The target is a bacterial protein of the DUF6150 family, or possibly one domain of it. Its binding site is formed by several β-strands and their adjoining loops, and mixes aromatic, aliphatic and charged side chains. The binder is a nanobody of 113 residues, numbered sequentially along the chain rather than by an antibody scheme.

Target sequence: MAKIFVVDRDYKATVKIFAVDREYKADLLYFEVDRDYKAKGDTNWFYVDREYQASVKIFWVDREYKADIKVFKVDRDFKAKWNKSHAWINRLG

Starting nanobody sequence: QVQLVESGGGLVQPGRSLRLSCAASGYSLSVFDVAWYRQAPGKQRELVASITNFGRTNYADSVKGRFTISRDNGKNTVYLQMNSLKPEDTAVYYCNVNRGAYWGQGTQVTVSS

Co-folded model of the target and the binder:
Amino acid sequence: MAKIFVVDRDYKATVKIFAVDREYKADLLYFEVDRDYKAKGDTNWFYVDREYQASVKIFWVDREYKADIKVFKVDRDFKAKWNKSHAWINRLG
Amino acid sequence: QVQLVESGGGLVQPGRSLRLSCAASGYSLSVFDVAWYRQAPGKQRELVASITNFGRTNYADSVKGRFTISRDNGKNTVYLQMNSLKPEDTAVYYCNVNRGAYWGQGTQVTVSS
């Protein structure tokens, strides 16, 4: 289950994330869900308020080269997927 | 680093309007969800309005019909149009990007006779 906690410093993060402006540029297309039980796999993200609730701590970087994963937020759950093979598959949830 | 600058706050009489701006540098706002929060003295920060990267909007019940959030990706700016202002809208207004990843410094809105 991808339960996401956002940190304010890169050294606190498990993974560094960069938001791209086009679906085809992303490694991961993710969908935001409103309940923790909906956060299936890596691609449906549920944001949590407390670090101890999280499966992964993320930091949003300002440059593509600093990121471990390039992501794009989609508006439908069926669009959420990994676009390509990646070292982080099955490691967010 | 992403930098966010809010502007457009001020002192206005009840019933008047203000437009707040949140301008970003470092990142394109078009790829992020953006929200306006406000915090009145002695109160917790509350969500006022949000707009997704796809343009879907959401509003707190207390501001529905009076406030409008919009974005202009060409200017890398998000706006909060605040009409029919009431004294209870008095607060510091904050622009927030991507679930708390980036915050502005805030702009004061005061609605008073």
């Amino acid at each position: 289950m991808a339960k996401i906690f956002v940190v304010d410093r890169d050294y606190k993060a498990t993974v560094k994330i960069f938001a791209v402006d086009r679906e085809y540029k992303a490694d991961l297309l993710y969908f935001e869900v409103d309940r923790d039980y909906k956060a299936k796999g890596d691609t449906n993200w549920f944001y949590v308020d407390r670090e101890y609730q999280a499966s992964v701590k993320i930091f949003w970087v300002d440059r593509e080269y600093k990121a471990d994963i390039k992501v794009f937020k989609v508006d439908r759950d069926f669009k959420a997927k990994w676009n390509k093979s990646h070292a982080w598959i099955n490691r967010l949830g | 680093q992403v930098q966010l600058v809010e502007s457009g706050g001020g002192l206005v009489q009840p019933g008047r309007s203000l437009r707040l701006s949140c301008a970003a540098s470092g990142y394109s706002l078009s790829v992020f969800d953006v929200a306006w929060y406000r915090q009145a003295p002695g109160k917790q920060r509350e969500l006022v309005a949000s707009i997704t990267n796809f343009g879907r909007t959401n509003y707190a019940d207390s501001v529905k019909g009076r406030f409008t959030i919009s974005r202009d990706n060409g200017k890398n700016t998000v706006y909060l149009q605040m009409n029919s202002l009431k004294p209870e809208d008095t607060a510091v207004y904050y622009c927030n990007v991507n679930r708390g990843a980036y915050w502005g410094q805030g702009t004061q809105v005061t609605v008073s006779s």

All structures and outcomes below are computational predictions, untested by experiment. Each round alters the parent sequence, the best design up to that point, and is compared with it. Substitutions are always in the binder.

## Round 1: position 98

Asparagine 98 to glycine removes a CDR3 side chain that rests against the target's Trp60. Predicted affinity is about level with that of the parent sequence, which is retained. Gly98 only grazes the target's Val6 and Trp60, but the binder's Phe32 now reaches Trp60 and may compensate.

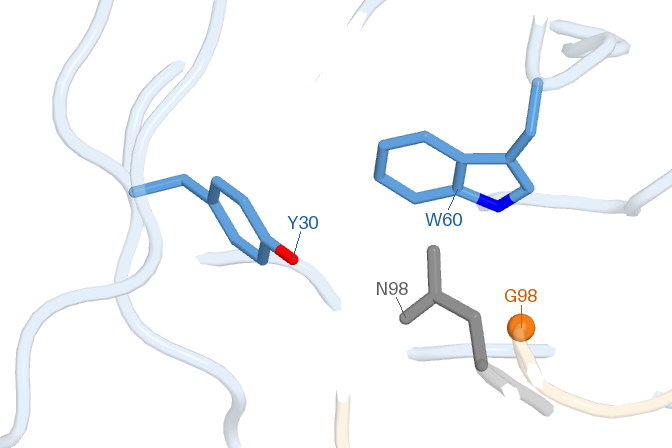
Asparagine 98 to glycine beside the target's Tyr30 and Trp60, with the old side chain in gray, the new residue in orange and the target in blue. Each close-up shows one of several predicted models, with close polar atoms joined by dashes; the text counts only contacts that most of the models share.

## Round 2: positions 54, 98 and 102

This round combines phenylalanine 54 to methionine, asparagine 98 to glycine and tyrosine 102 to glutamine. Phe54, in CDR2, lies along the target's Phe72, Lys73, Val74 and Asp75, while Asn98 touches the target's Trp60 and Tyr102 hydrogen-bonds to its backbone. The prediction is an improvement in affinity, and all three substitutions enter the parent sequence.

Met54 contacts only the target's Asp75, Gln102 meets Asp8, and Gly98 forms a backbone hydrogen bond to Trp60. The binder's Tyr27 and Phe32 also engage Trp60, although Tyr27 leaves Phe18 and the binder's Gln1 loses its bond to Asp62. Closer organization around the tryptophan may explain the gain. Since Gly98 alone is neutral, one or both of the other changes probably contribute.

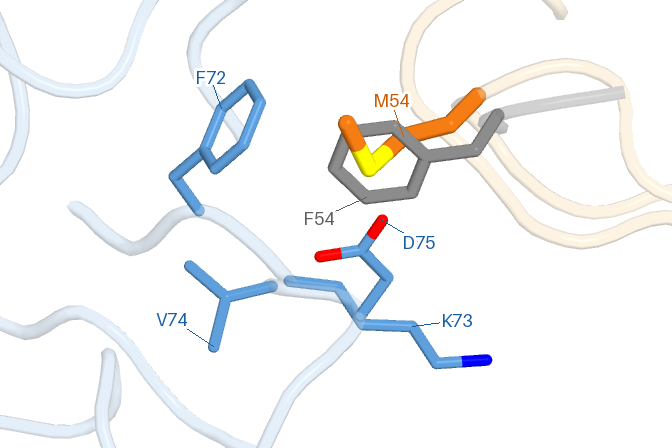
Phenylalanine 54 to methionine, with the target's Phe72, Lys73, Val74 and Asp75.

## Round 3: positions 27, 32 and 99

The substitutions are tyrosine 27 to arginine, phenylalanine 32 to tyrosine and arginine 99 to glycine. In CDR1, Tyr27 contacts the target's Trp60 and Asp62, and Phe32 its Ala19 and Trp60. Arg99, in CDR3, forms a salt bridge with the target's Glu32 and lies against Tyr47. Once these changes are made, the binder is expected to grip far more loosely, so the parent sequence stands. No reliable binding mode emerges. An aromatic contact and a salt bridge are removed together, and their effects cannot be separated.

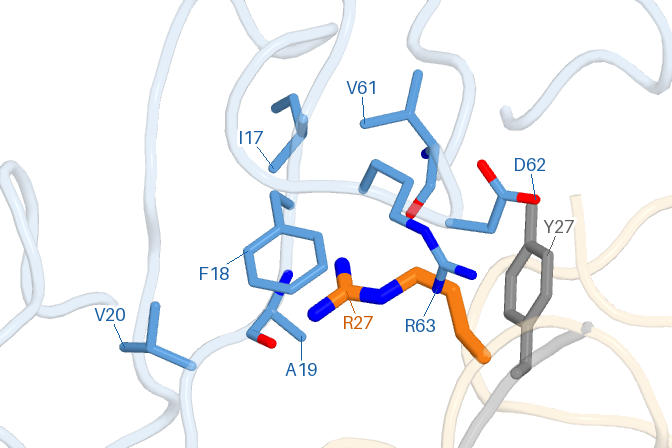
Tyrosine 27 to arginine, overlaid on the parent's pose near the target's Ile17 to Val20 and Val61 to Arg63.

## Round 4: position 27

Tyrosine 27 to serine replaces a residue that covers the target's Trp60 and Asp62 and hydrogen-bonds to the Trp60 backbone. It makes the binder a far worse partner in the prediction and is discarded. The variant cannot be placed with confidence. Serine keeps a hydroxyl group but probably lacks the reach and packing surface of the ring.

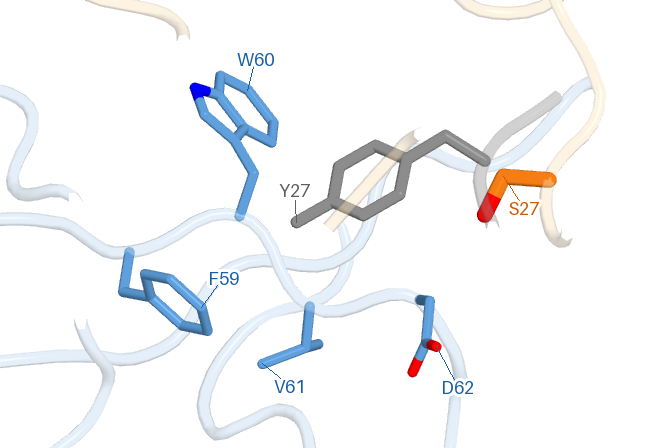
Tyrosine 27 to serine, with the target's Phe59, Trp60, Val61 and Asp62.

## Round 5: position 32

Phenylalanine 32 to glutamine puts a polar side chain where the ring meets the target's Ala19 and Trp60. Its effect is to leave predicted binding much as it was, and the parent sequence is kept. Gln32 preserves both contacts, suggesting that aromaticity is dispensable here. The binder's Met54 gains the target's Phe72, while its Tyr27 loses the hydrogen bond to Trp60.

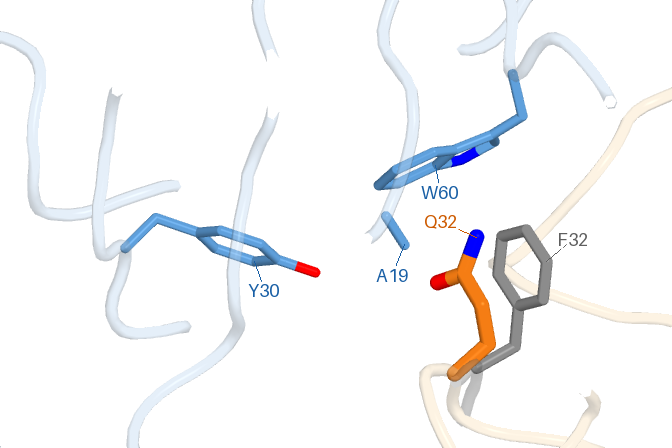
Phenylalanine 32 to glutamine, with the target's Ala19, Tyr30 and Trp60.

## Round 6: position 98

Glycine 98 to aspartate adds a charged side chain where the binder's backbone bonds to the target's Trp60. The result is a large loss of predicted affinity, and Gly98 stays. The complex has no dependable structure. Because the similarly sized asparagine is tolerated in the starting design, the likelier problem is charge, which is costly to shield from water beside a tryptophan ring.

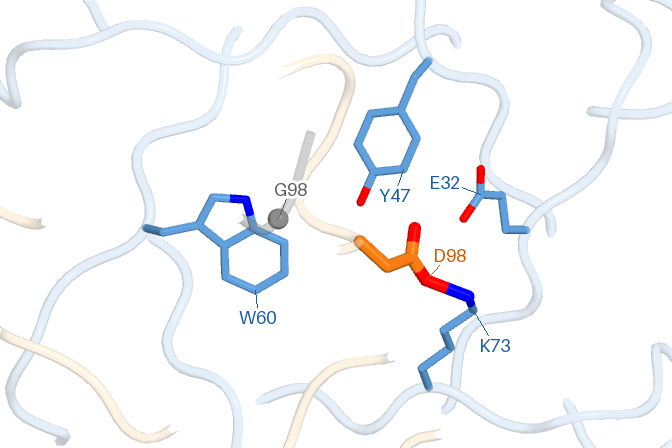
Glycine 98 to aspartate, with the target's Glu32, Tyr47, Trp60 and Lys73.

## Round 7: positions 27, 31 and 99

Tyrosine 27 to phenylalanine, valine 31 to isoleucine and arginine 99 to lysine are made together. On the target, Tyr27 engages Trp60 and Asp62, Val31 touches Ala19 and Asp21, and Arg99 meets Glu32 and Tyr47. Computed affinity declines steeply from the parent sequence, which remains in place. Although each change is conservative, no trustworthy pose is found. The missing hydroxyl, the extra bulk at position 31 and the loss of arginine's flat guanidinium group are all possible causes.

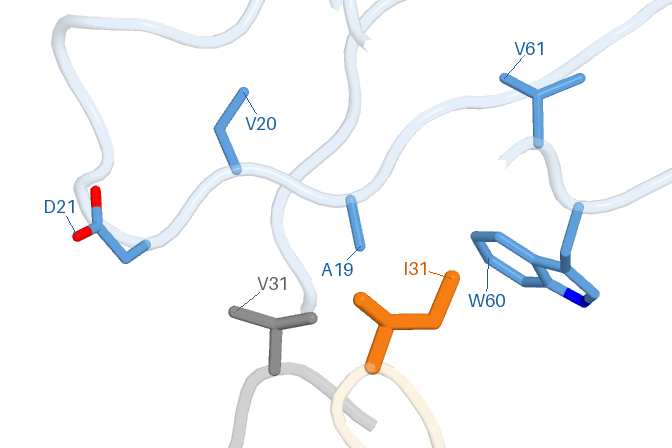
Valine 31 to isoleucine, with the target's Ala19, Val20, Asp21, Trp60 and Val61.

## Round 8: position 27

Tyrosine 27 to lysine exchanges the ring lying on the target's Trp60 and Asp62 for a flexible, positive chain. With this substitution, the modelled grip is far looser, and Tyr27 is retained. The binder has no well-defined position on the target. Lysine could in principle pair with Asp62, but, like serine, it apparently cannot replace tyrosine's broad packing surface.

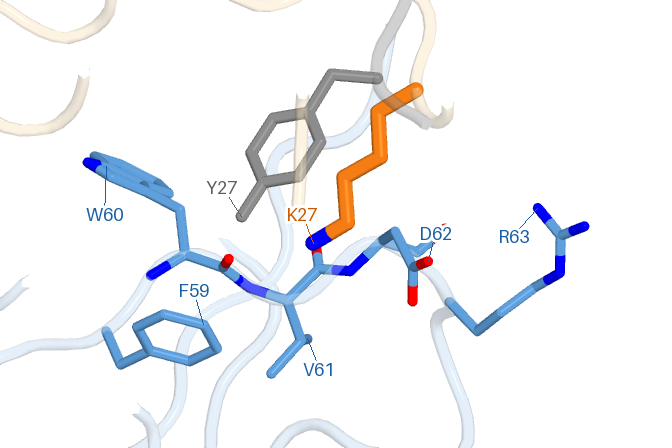
Tyrosine 27 to lysine, overlaid on the parent's pose beside the target's Phe59 to Arg63.

## Round 9: position 32

Phenylalanine 32 to leucine places a smaller hydrophobic residue at the contact with the target's Ala19 and Trp60. It makes the nanobody bind better in the prediction, and Leu32 joins the parent sequence.

Both contacts persist, while the binder's Tyr27 gains a hydrogen bond to the target's Val61 backbone and Met54 reaches Phe72. Leucine may fit more easily than phenylalanine while burying more nonpolar surface than glutamine. The Phe72 contact is unlikely to be the whole explanation, since it also appears with Gln32.

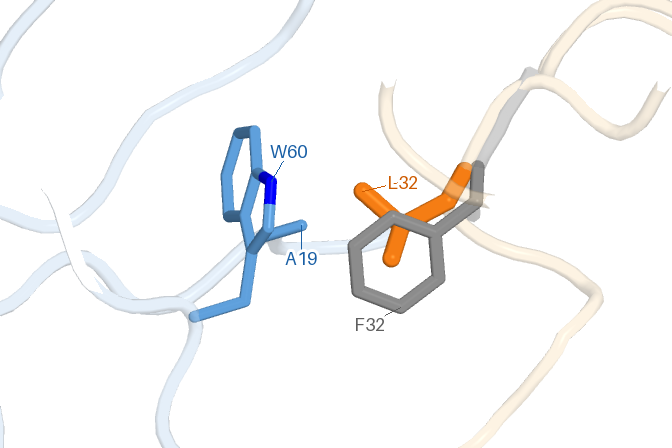
Phenylalanine 32 to leucine, with the target's Ala19 and Trp60.

## Round 10: position 99

Arginine 99 to isoleucine alters the residue that pairs with the target's Glu32 and rests on Tyr47. In essence, it greatly reduces predicted binding, and it is not kept. No convincing complex is obtained. Isoleucine offers nonpolar surface but cannot form a salt bridge, which suggests that packing alone is insufficient here.

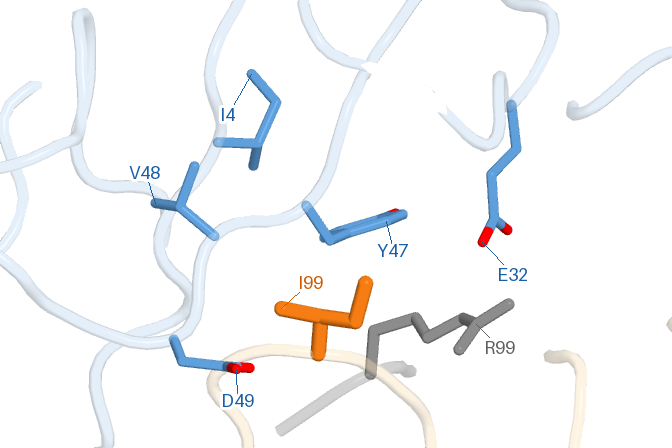
Arginine 99 to isoleucine, overlaid on the parent's pose with the target's Ile4, Glu32, Tyr47, Val48 and Asp49.

## Round 11: position 99

Arginine 99 to aspartate reverses the charge facing the target's Glu32 and shortens the side chain that reaches Tyr47. Predicted affinity shows a large loss, so Arg99 remains. The binding mode is again unresolved. Repulsion from Glu32 may contribute, but the neutral isoleucine also fares badly, pointing to the loss of arginine's own interactions as the shared cause.

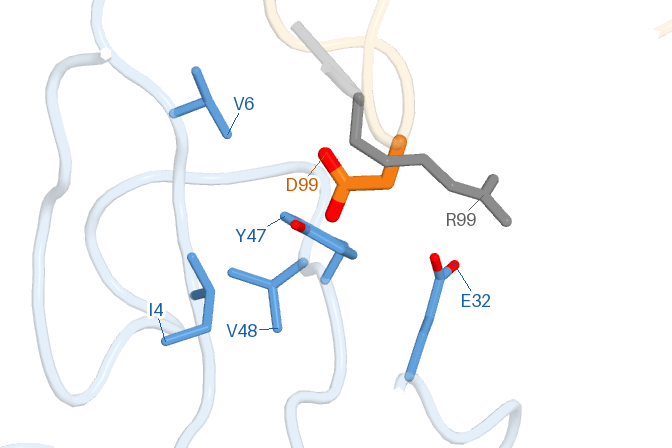
Arginine 99 to aspartate, overlaid on the parent's pose with the target's Ile4, Val6, Glu32, Tyr47 and Val48.

## Round 12: position 98

Glycine 98 to arginine introduces a long, positive side chain at the backbone bond to the target's Trp60. The computed affinity falls far below that of the parent sequence, which is unchanged.

That bond disappears, and Arg98 lies near the like charge of the target's Lys73. The binder's Tyr27 also loses its bond to Val61. New contacts from the binder's Gly26, Val31 and Ala101 to the target's Arg63, Val20 and Val7, respectively, evidently do not compensate. Taken with aspartate, this suggests that position 98 accommodates neither charge.

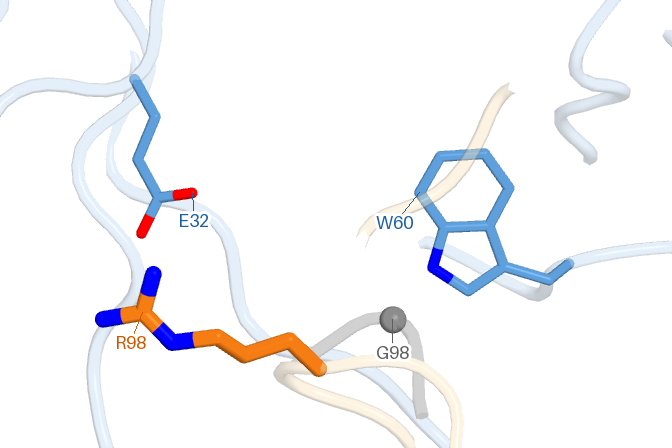
Glycine 98 to arginine, with the target's Glu32 and Trp60.

## Round 13: positions 32, 33 and 53

This round combines leucine 32 to phenylalanine, aspartate 33 to arginine and asparagine 53 to methionine. Leu32 touches the target's Ala19 and Trp60. Asp33 forms a salt bridge with the target's Lys73, despite lying near Glu32, and Asn53 bonds to the Lys73 backbone. Once all three are made, the binder is predicted to hold the target far more weakly, and none is adopted.

The variant yields no credible pose. Phe32 supports one in earlier designs, so suspicion falls on the other two changes, which remove both polar links to Lys73. Neither is tested alone.

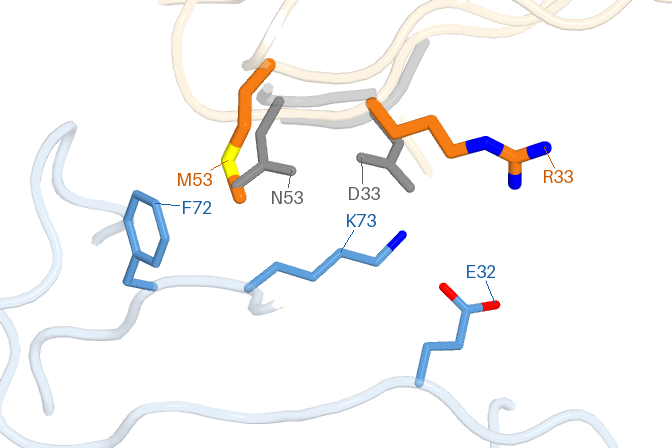
Aspartate 33 to arginine and asparagine 53 to methionine, overlaid on the parent's pose with the target's Glu32, Phe72 and Lys73.

## Round 14: position 31

Valine 31 to threonine swaps a methyl group for a hydroxyl next to the target's Ala19 and Asp21. This makes the binder a better partner by prediction, and the variant becomes the parent sequence.

Thr31 keeps both contacts, adds the target's Val20 and hydrogen-bonds to the Ala19 backbone. The likely benefit is a new polar interaction with almost no change in shape. Elsewhere, the binder's Val2 gains the target's Phe59, while Tyr27 gives up its contacts with Val61 and Asp62.

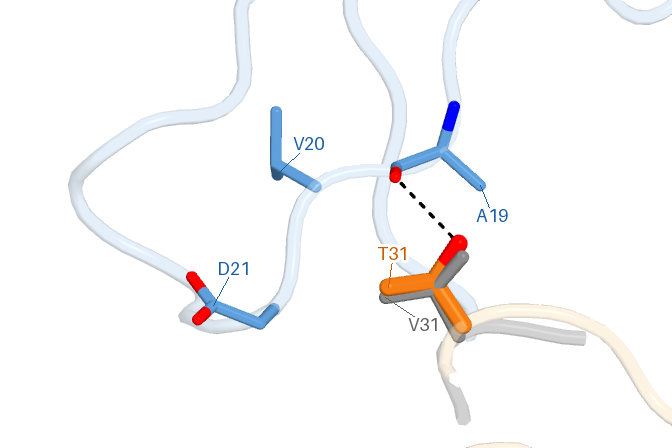
Valine 31 to threonine, with the target's Ala19, Val20 and Asp21.

## Round 15: position 101

Alanine 101 to tyrosine enlarges a CDR3 residue that sits against the target's Phe5. Its effect is a sharp reduction in modelled binding, and Ala101 is kept. No pose can be assigned with confidence. A space that suits a methyl group is probably too tight for an aromatic ring.

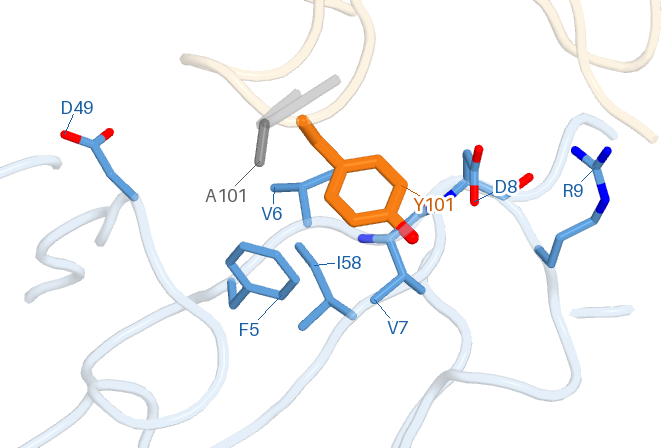
Alanine 101 to tyrosine, overlaid on the parent's pose with the target's Phe5 to Arg9, Asp49 and Ile58.

## Round 16: positions 26, 28 and 102

The substitutions are glycine 26 to serine, serine 28 to proline and glutamine 102 to phenylalanine. Gly26 only brushes the target's Trp60, Val61 and Asp62, Ser28 has no persistent partner, and Gln102 contacts the target's Asp8. Together they bring a large loss of predicted affinity and are set aside.

Ser26 and Pro28 make no lasting contact, and Phe102 lies on the target's Trp60. The binder's Tyr27 regains Asp62, but its Gln1, Val2 and Ala101 lose the target's Arg9, Phe59 and Phe5, respectively. A reshaped CDR1 or the new ring could displace this edge of the interface; the round does not distinguish them.

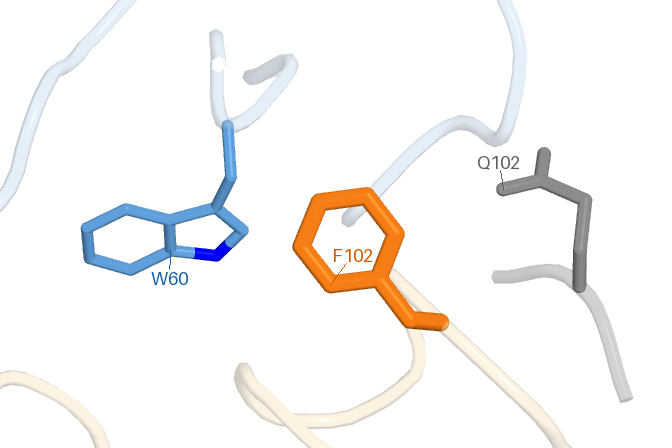
Glutamine 102 to phenylalanine beside the target's Trp60, with the old binder overlaid on the new pose.

## Round 17: position 100

Glycine 100 to serine adds a small side chain to a CDR3 residue in marginal contact with the target's Val6. Predicted affinity shows no real departure from the parent sequence, which is retained. Ser100 touches Val6 just as lightly, so it appears neither to help nor to obstruct.

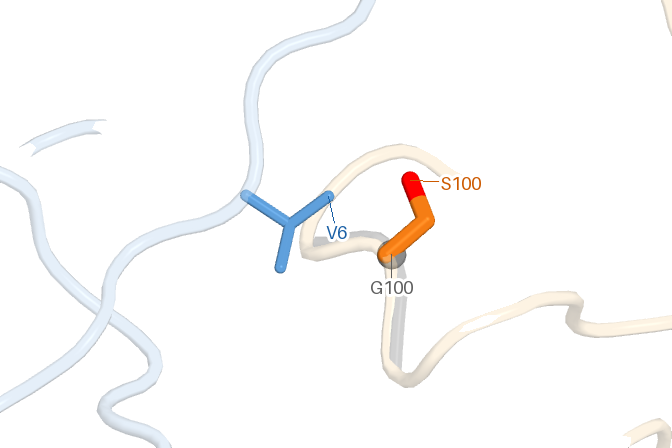
Glycine 100 to serine, with the target's Val6.

## The resulting design

The best design is that of round 14, which differs from the start by Thr31, Leu32, Met54, Gly98 and Gln102. It is predicted to bind far better than the starting nanobody, although its interface is modelled with only moderate confidence.

Final sequence: QVQLVESGGGLVQPGRSLRLSCAASGYSLSTLDVAWYRQAPGKQRELVASITNMGRTNYADSVKGRFTISRDNGKNTVYLQMNSLKPEDTAVYYCNVGRGAQWGQGTQVTVSS

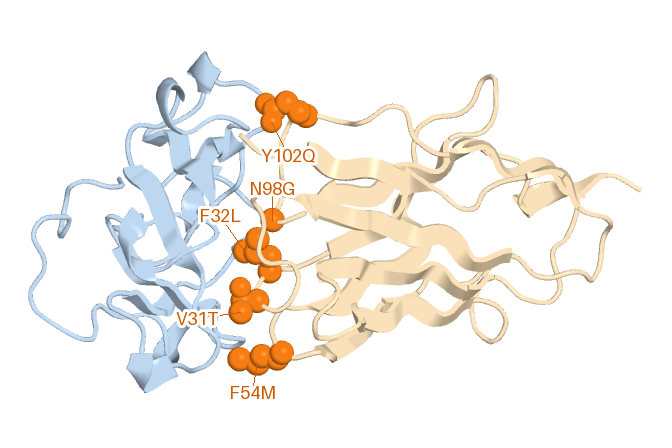
The final complex, with the target in pale blue, the binder in pale orange and the side chains that differ from the start as orange spheres.

## What the predictions favor

The predictions favor a binder organized around the target's Trp60. Tyrosine at binder position 27 and a medium-sized hydrophobic residue at 32, preferably leucine, lie against it, while Gly98 bonds to it through the backbone. Arginine at 99 supplies both a salt bridge to the target's Glu32 and contact with Tyr47. Threonine at 31 combines a compact shape with a hydrogen bond to the target's Ala19 backbone.

The binder's Asp33 and Asn53 hold the target's Lys73 and seem worth preserving, though they are only changed in combination. The same caution applies to Met54, against the target's Phe72, and Gln102, against Asp8. Alanine suits position 101 beside the target's Phe5, and position 100 accepts glycine or serine.

The predictions disfavor small or positively charged replacements for Tyr27, either charge at 98, aliphatic or acidic replacements for Arg99, and a bulky ring at 101.